A phenylalanine on a helix of the target, a bacterial nucleotidyltransferase domain-containing protein, is the landmark of this site. Around it lie hydrophobic strand residues, several acidic side chains and a lysine-bearing loop. The binder is a 113-residue nanobody, numbered sequentially along its chain rather than by an antibody scheme. All structures here are models, and every gain, loss or lack of change is a computed estimate, not a measurement.

Target: MLNGIVEILKKYLDPERIILFGSRTKENFYKNADFDIAVDNKKVDIRKKRKIMEAIEEVAGLYSCDLVFLGSVEKDFRNIILNTGKVIYERGRKG

Starting nanobody: QVQLVESGGGLVQPGRSLRLSCAASGYTFSDDIVAWYRQAPGKQRELVASILPRGNAYYADSVKGRFTISRDNGKNTVYLQMNSLKPEDTAVYYCNVDTGDYWGQGTQVTVSS

Structure prediction before any mutation:
Amino acid sequence: MLNGIVEILKKYLDPERIILFGSRTKENFYKNADFDIAVDNKKVDIRKKRKIMEAIEEVAGLYSCDLVFLGSVEKDFRNIILNTGKVIYERGRKG
Amino acid sequence: QVQLVESGGGLVQPGRSLRLSCAASGYTFSDDIVAWYRQAPGKQRELVASILPRGNAYYADSVKGRFTISRDNGKNTVYLQMNSLKPEDTAVYYCNVDTGDYWGQGTQVTVSS
């Protein structure tokens, strides 16, 4: 699941980092609960965002998530995400 | 034309509650991050709470456990329930939609005996 989401985001956005945040930063992925994902890109237009979210939903199954663009959110919220989130992908890093 | 209108502010005694509303017109924000900020005189504006399109919420430490942000996408409205109010919560409260591009005019909250 997370690998599929990472590949979708790389395809559409080519982000420097992908960050998992919210309640899904813990080992509780198997319950029907939301998790949230951030990329360091700026916000894209609504049609492109919806296309990306449709692709994510096909690989996420019963899970749902929101996609947040760190390049466009206000600094205080960005800091919350960066201080509490987990980097799950970083460009140029070996996995 | 996008307008954000905050309401629900007022003067209350410490320990009381208020519920703020932020209604949007000319724009549907069901796919946007909506946040409440506040600014007291002589201070910088600070984040109070954010809510994501699917309903996950994030809070400043100073309000955790006392404030609750919620959204009703069918009414294009976001709420801030403020419980156990303290004098330190006195500020103008602003609604913001995504990235800081749209802001309301603000609603005054005053907590004083």

That phenylalanine is target F77, initially surrounded by binder I33, L47, S50, L52 and Y58. The binder's CDR2 runs along target S64 to D66 and reaches D36, while CDR3 lies near target K43. Each design mutates the template, the best binder so far, and is compared with it.

With R54Y+Y58I, both in CDR2, predicted binding is much weaker. Binder R54 had formed salt bridges with target E57 and D66, and Y58 had packed against target F21, G22 and F77 while hydrogen bonding to D36. The mutant has no reliable pose, so the loss cannot be assigned to either change.

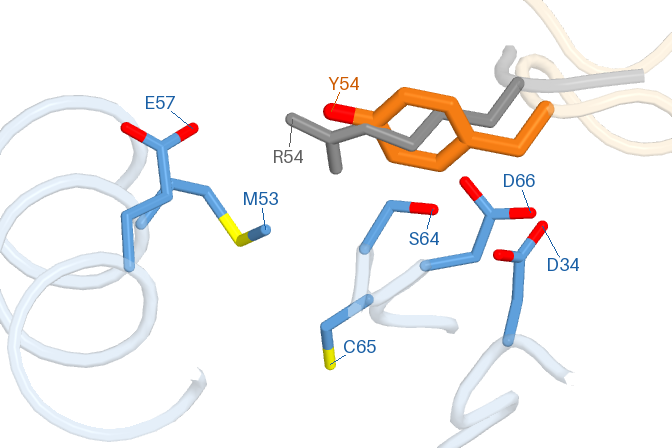
R54Y near target E57, C65 and D66, with the old side chain gray, the new one orange and target residues blue. Each close-up shows one of several predicted models, with close polar atoms joined by dashes; the text follows the consensus of the predictions, so the two can differ.

S50A+T99I leaves predicted binding about the same. In CDR2, alanine touches target F77 just as serine did. In CDR3, T99 only grazed the target, and I99 and its neighbor D98 now make backbone hydrogen bonds to target K43, with no evident benefit.

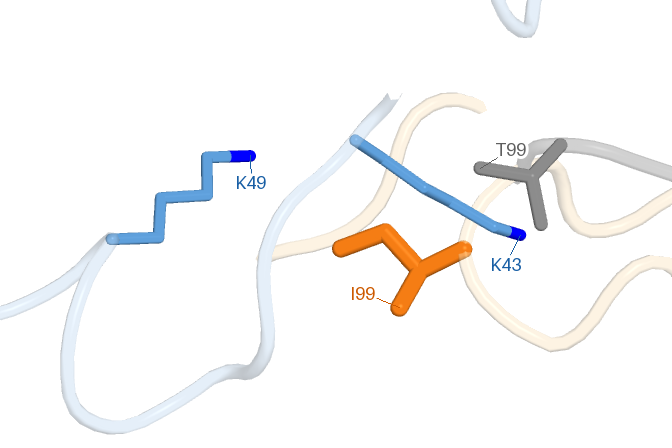
T99I with target K43 and K49, the old binder overlaid on the new pose.

D31Q+P53N+T99N is predicted to impair binding. It removes the CDR1 aspartate that paired with target R50 and the CDR2 proline resting on target D66. Lost charge or loop rigidity could be responsible, but no dependable pose emerges to check.

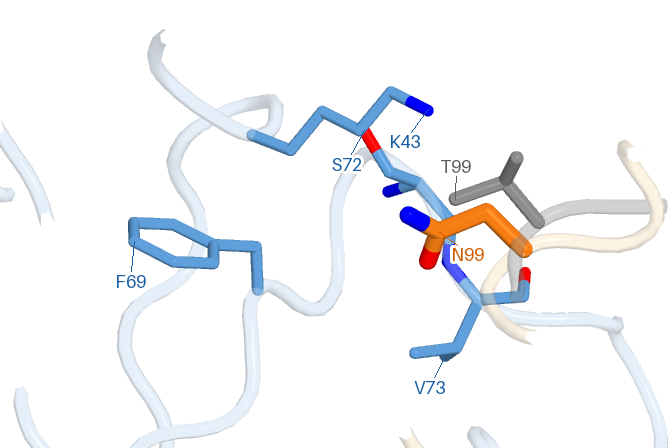
T99N beside target K43, F69, S72 and V73.

T99Y alone is predicted to improve binding. Where threonine hardly reached the target, tyrosine packs against K43, F69, S72 and V73 and hydrogen bonds to the F69 backbone. A broad ring with a polar tip appears well matched to this patch. This design becomes the template.

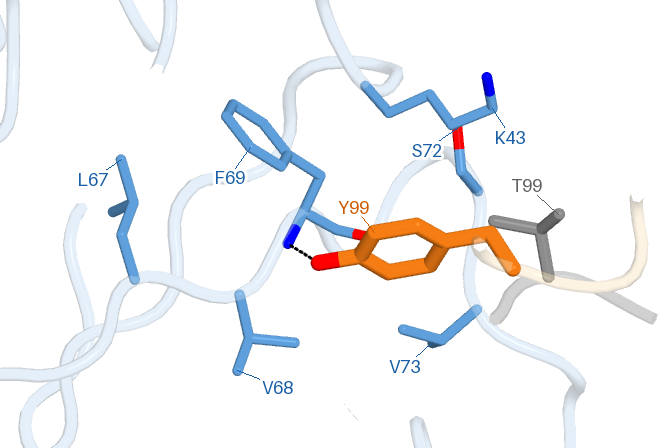
T99Y among target K43, F69, S72 and V73.

Predicted binding is far weaker for Y58I+Y99W. Both of these binder tyrosines had combined ring packing with a hydrogen bond, and no credible pose is found without them. Y58I has now appeared in two large losses, though never alone, so the tryptophan's own effect is unknown.

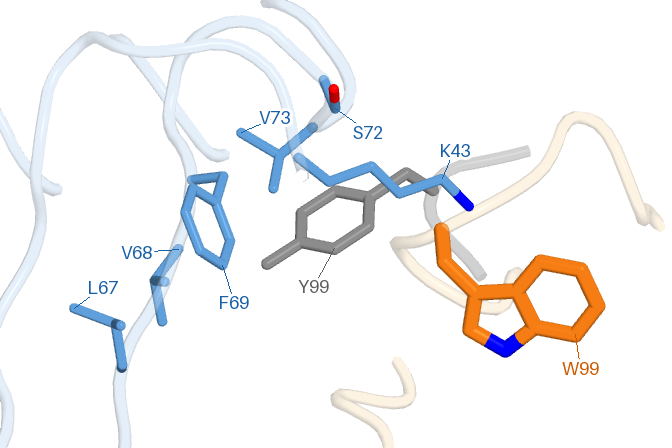
Y99W with target K43, V68, F69 and V73.

R54L makes no appreciable difference to predicted binding. Leucine gives up the salt bridge to target D66 and the hydrogen bond to the C65 backbone, but keeps the packing and the backbone hydrogen bond to D66. Binder D32 also gains a salt bridge with target K49. The arginine's charge seems dispensable.

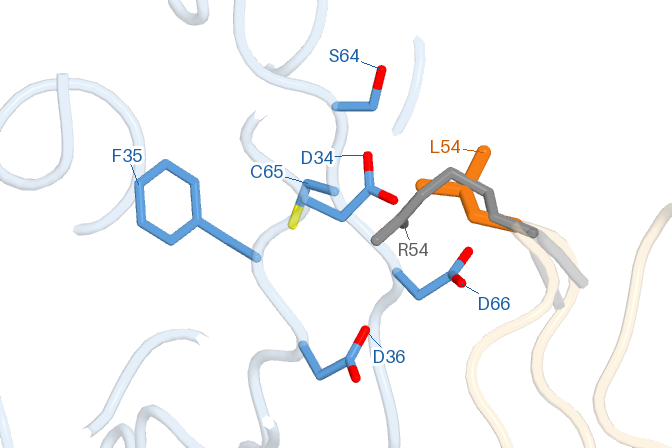
R54L alongside target D34, S64, C65 and D66.

D98E, in CDR3, is also neutral for predicted binding. The longer side chain trades a salt bridge with target K43 for packing on V73 and E74 and a hydrogen bond to the E74 backbone. Its negative charge now sits close to that of E74, which may cancel any gain.

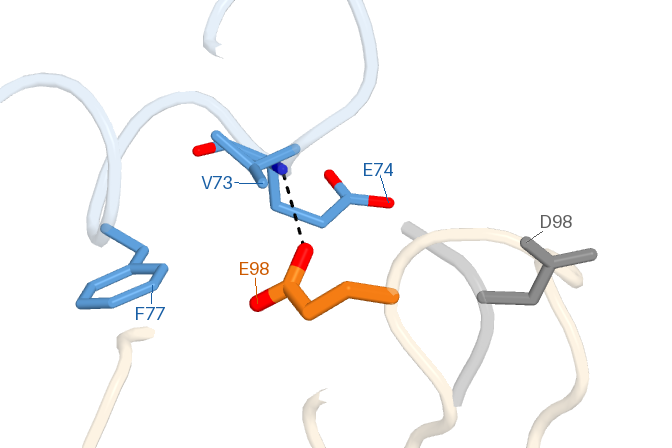
D98E near target V73, E74 and F77, the old binder overlaid on the new pose.

With P53V+R54H+D101I, predicted binding is essentially unchanged. Binder V53 makes a backbone hydrogen bond to target D66 in place of proline's packing, and H54 replaces the salt bridge to D66 with a hydrogen bond. In CDR3, I101 loses the aspartate's salt bridge to target K43. The combination is tolerated but not kept.

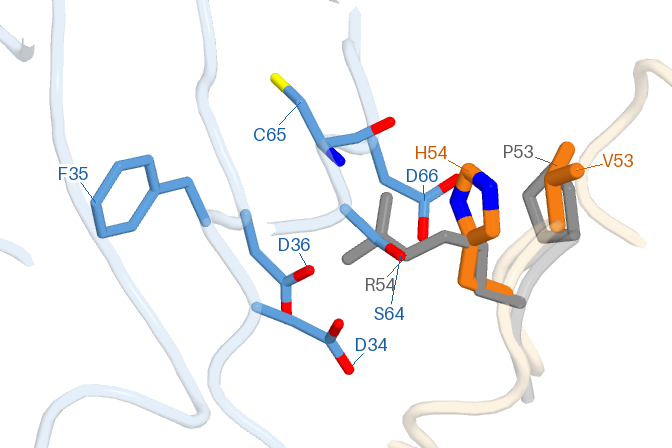
R54H+P53V along target S64, C65 and D66.

Y58H weakens predicted binding. Histidine still hydrogen bonds to target D36 and touches F21 and F77, but loses G22. Other contacts shift: a few form, while binder L47 loses its backbone hydrogen bond to target D76 and binder D98 its salt bridge. The smaller, more polar ring probably fills this space less well.

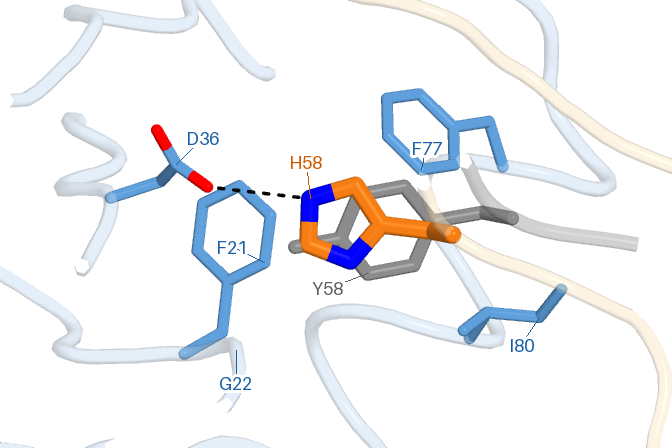
Y58H with target F21, G22, D36 and F77.

L52V+R54V is predicted to impair binding severely, and no trustworthy pose remains. Binder L52 had spanned target F21, D36, D66, V68 and F77, which the shorter valine may be unable to do. Since position 54 has accepted other residues, L52V is the likelier culprit, though neither mutation is isolated.

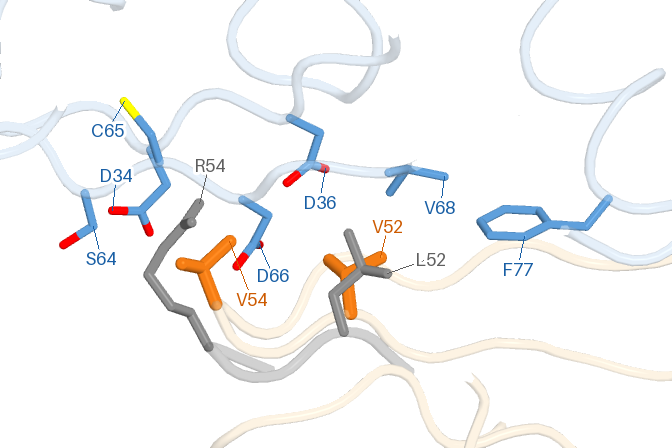
R54V+L52V near target D36, D66, V68 and F77.

For T28D+R54L+D98Q, predicted binding is stronger. Position 28 in CDR1 makes no lasting target contact before or after, and L54 keeps the backbone hydrogen bond to target D66. Q98 packs on target V73 and bonds to the E74 backbone, much as glutamate did but without the repelling charge. That plausibly explains the gain, although D98Q is not tested alone. Binder positions 98 and 101 both lose their salt bridges to target K43. All three mutations enter the template.

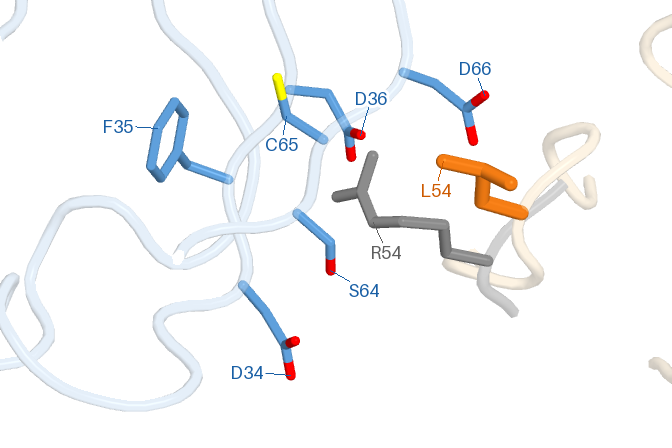
R54L beside target S64, C65 and D66.

P53G+L54I+Y99S makes predicted binding much weaker, with no convincing pose. Glycine may loosen CDR2 where it meets target D66, isoleucine adds branching next to the backbone, and serine removes the ring that lay against target F69. Their contributions cannot be separated.

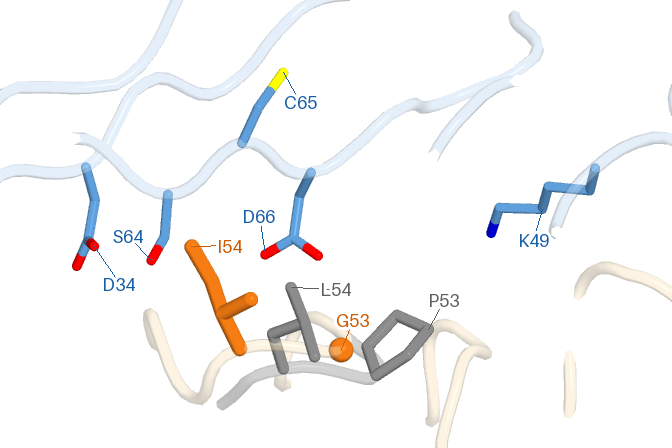
L54I+P53G near target S64, C65 and D66.

Y99T, a return to the original residue, is predicted to impair binding. Threonine makes only a backbone hydrogen bond to target K43, giving up the tyrosine's packing and its bond to the F69 backbone. This supports a direct role for the tyrosine side chain.

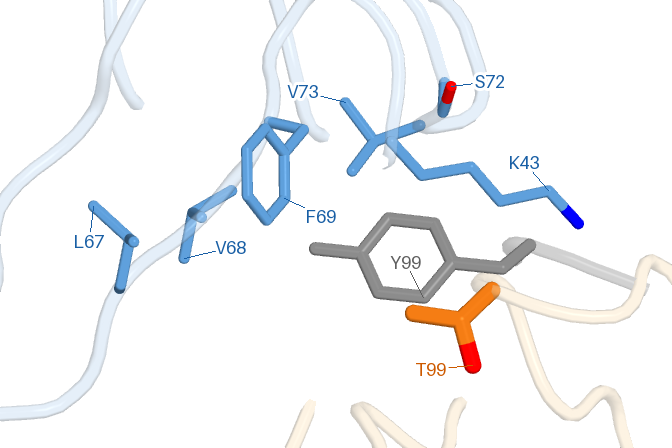
Y99T with target K43, F69, S72 and V73.

V34M+S50A is predicted to improve binding. Binder position 34 in CDR1 has no persistent target contact with either residue, and A50 touches target F77 as serine did. The contacts do not explain the gain, and S50A was earlier part of a neutral pair. Both mutations join the template.

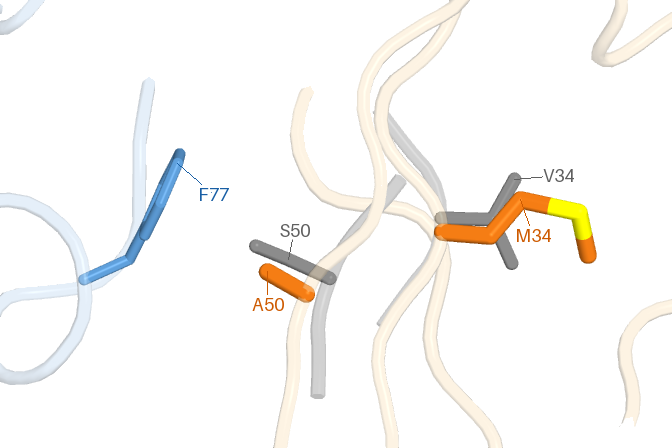
S50A+V34M with target F77.

Predicted binding is far weaker with I33V+L54W+N56Y. In CDR1, V33 keeps target F77 but no longer reaches V68. In CDR2, W54 retains target D66 but loses S64 and C65, while Y56 bonds to target D34 and loses the asparagine's hold on D36. Any of these losses could contribute.

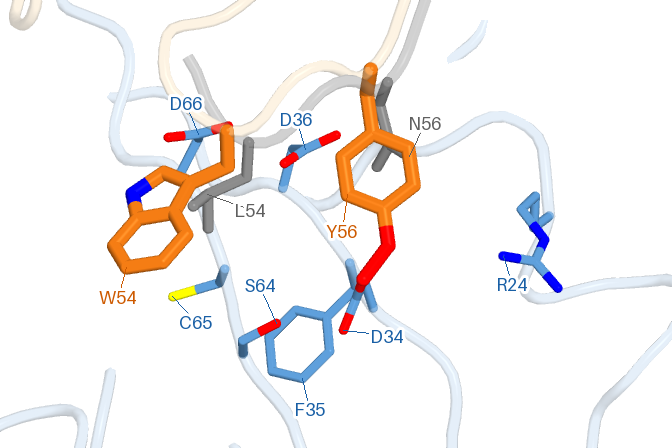
L54W+N56Y near target D34, D36, C65 and D66.

Q98L on its own sharply weakens predicted binding. Glutamine had packed on target V73 and F77 and bonded to the E74 backbone, whereas leucine merely brushes target K43. Having no polar group, it presumably cannot anchor itself in the same place.

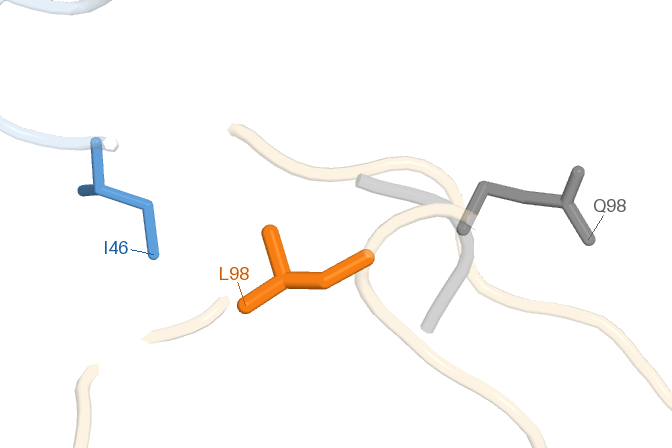
Q98L with target I46, the old binder overlaid on the new pose.

I33L+Y58F+Y99R is predicted to impair binding greatly. Binder L33 loses target V68, F58 keeps its packing but lacks the hydroxyl that bonded to target D36, and R99 makes no stable contact at all. Arginine may be ill suited to a spot beside target K43, but the blame cannot be apportioned.

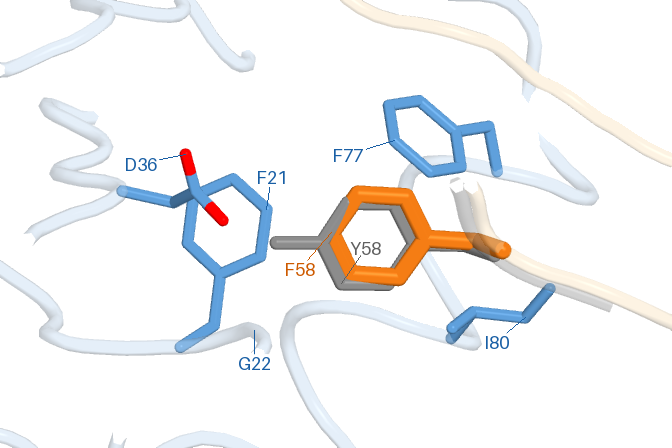
Y58F among target F21, G22, D36 and F77.

With N56H+Y99S, predicted binding is weaker. Binder H56 keeps the hydrogen bond to target D36 and adds one to D34, but S99 touches only target K43, and binder L52 loses target F21. Given the Y99T result, removing the tyrosine is the more probable cause.

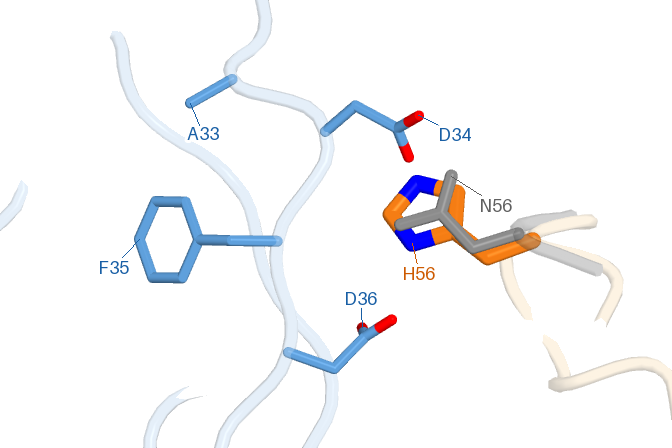
N56H beside target D34, F35 and D36.

The best design overall carries T28D+V34M+S50A+R54L+D98Q+T99Y. Its predicted binding is much stronger than that of the starting nanobody, and its interface is modelled with confidence.

Final nanobody: QVQLVESGGGLVQPGRSLRLSCAASGYDFSDDIMAWYRQAPGKQRELVAAILPLGNAYYADSVKGRFTISRDNGKNTVYLQMNSLKPEDTAVYYCNVQYGDYWGQGTQVTVSS

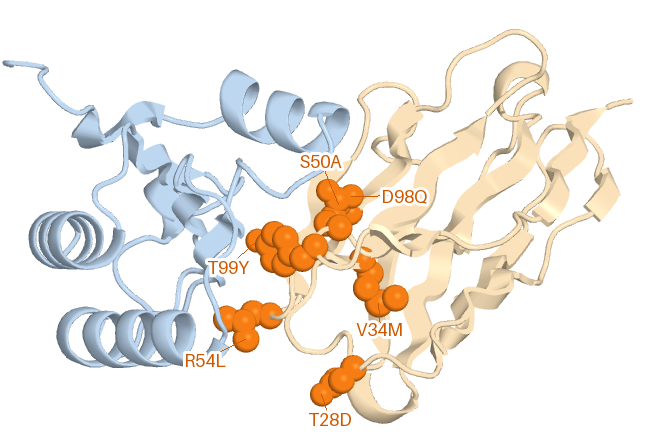
The final complex, with the target pale blue, the binder pale orange and side chains that differ from the start as orange spheres.

The predictions favor a binder that encloses target F77 and the adjacent F21 and V68 with nonpolar surface, supplied here by I33, L47, A50, L52 and Y58, and adds hydrogen bonds around the edge. Single mutations give the firmest guidance. Binder position 99 favors tyrosine, which covers the patch from target K43 to V73 and bonds to the F69 backbone. Position 58 prefers tyrosine to histidine where target F21, G22 and D36 meet. Position 98 favors a polar side chain, apparently best a neutral one that reaches the target E74 backbone.

Position 54 is more permissive, accepting arginine, leucine or histidine with the backbone bond to target D66 intact, and the salt bridges to target D66 and K43 appear expendable. Binder Y37 against target E74 was never varied, and the case for keeping D31, I33, L52 and N56 rests only on their contacts and on combined mutations. The predictions argue against small residues at 99, leucine at 98 and losing the tyrosine at 58, and more tentatively against shortening the side chains at 33 or 52.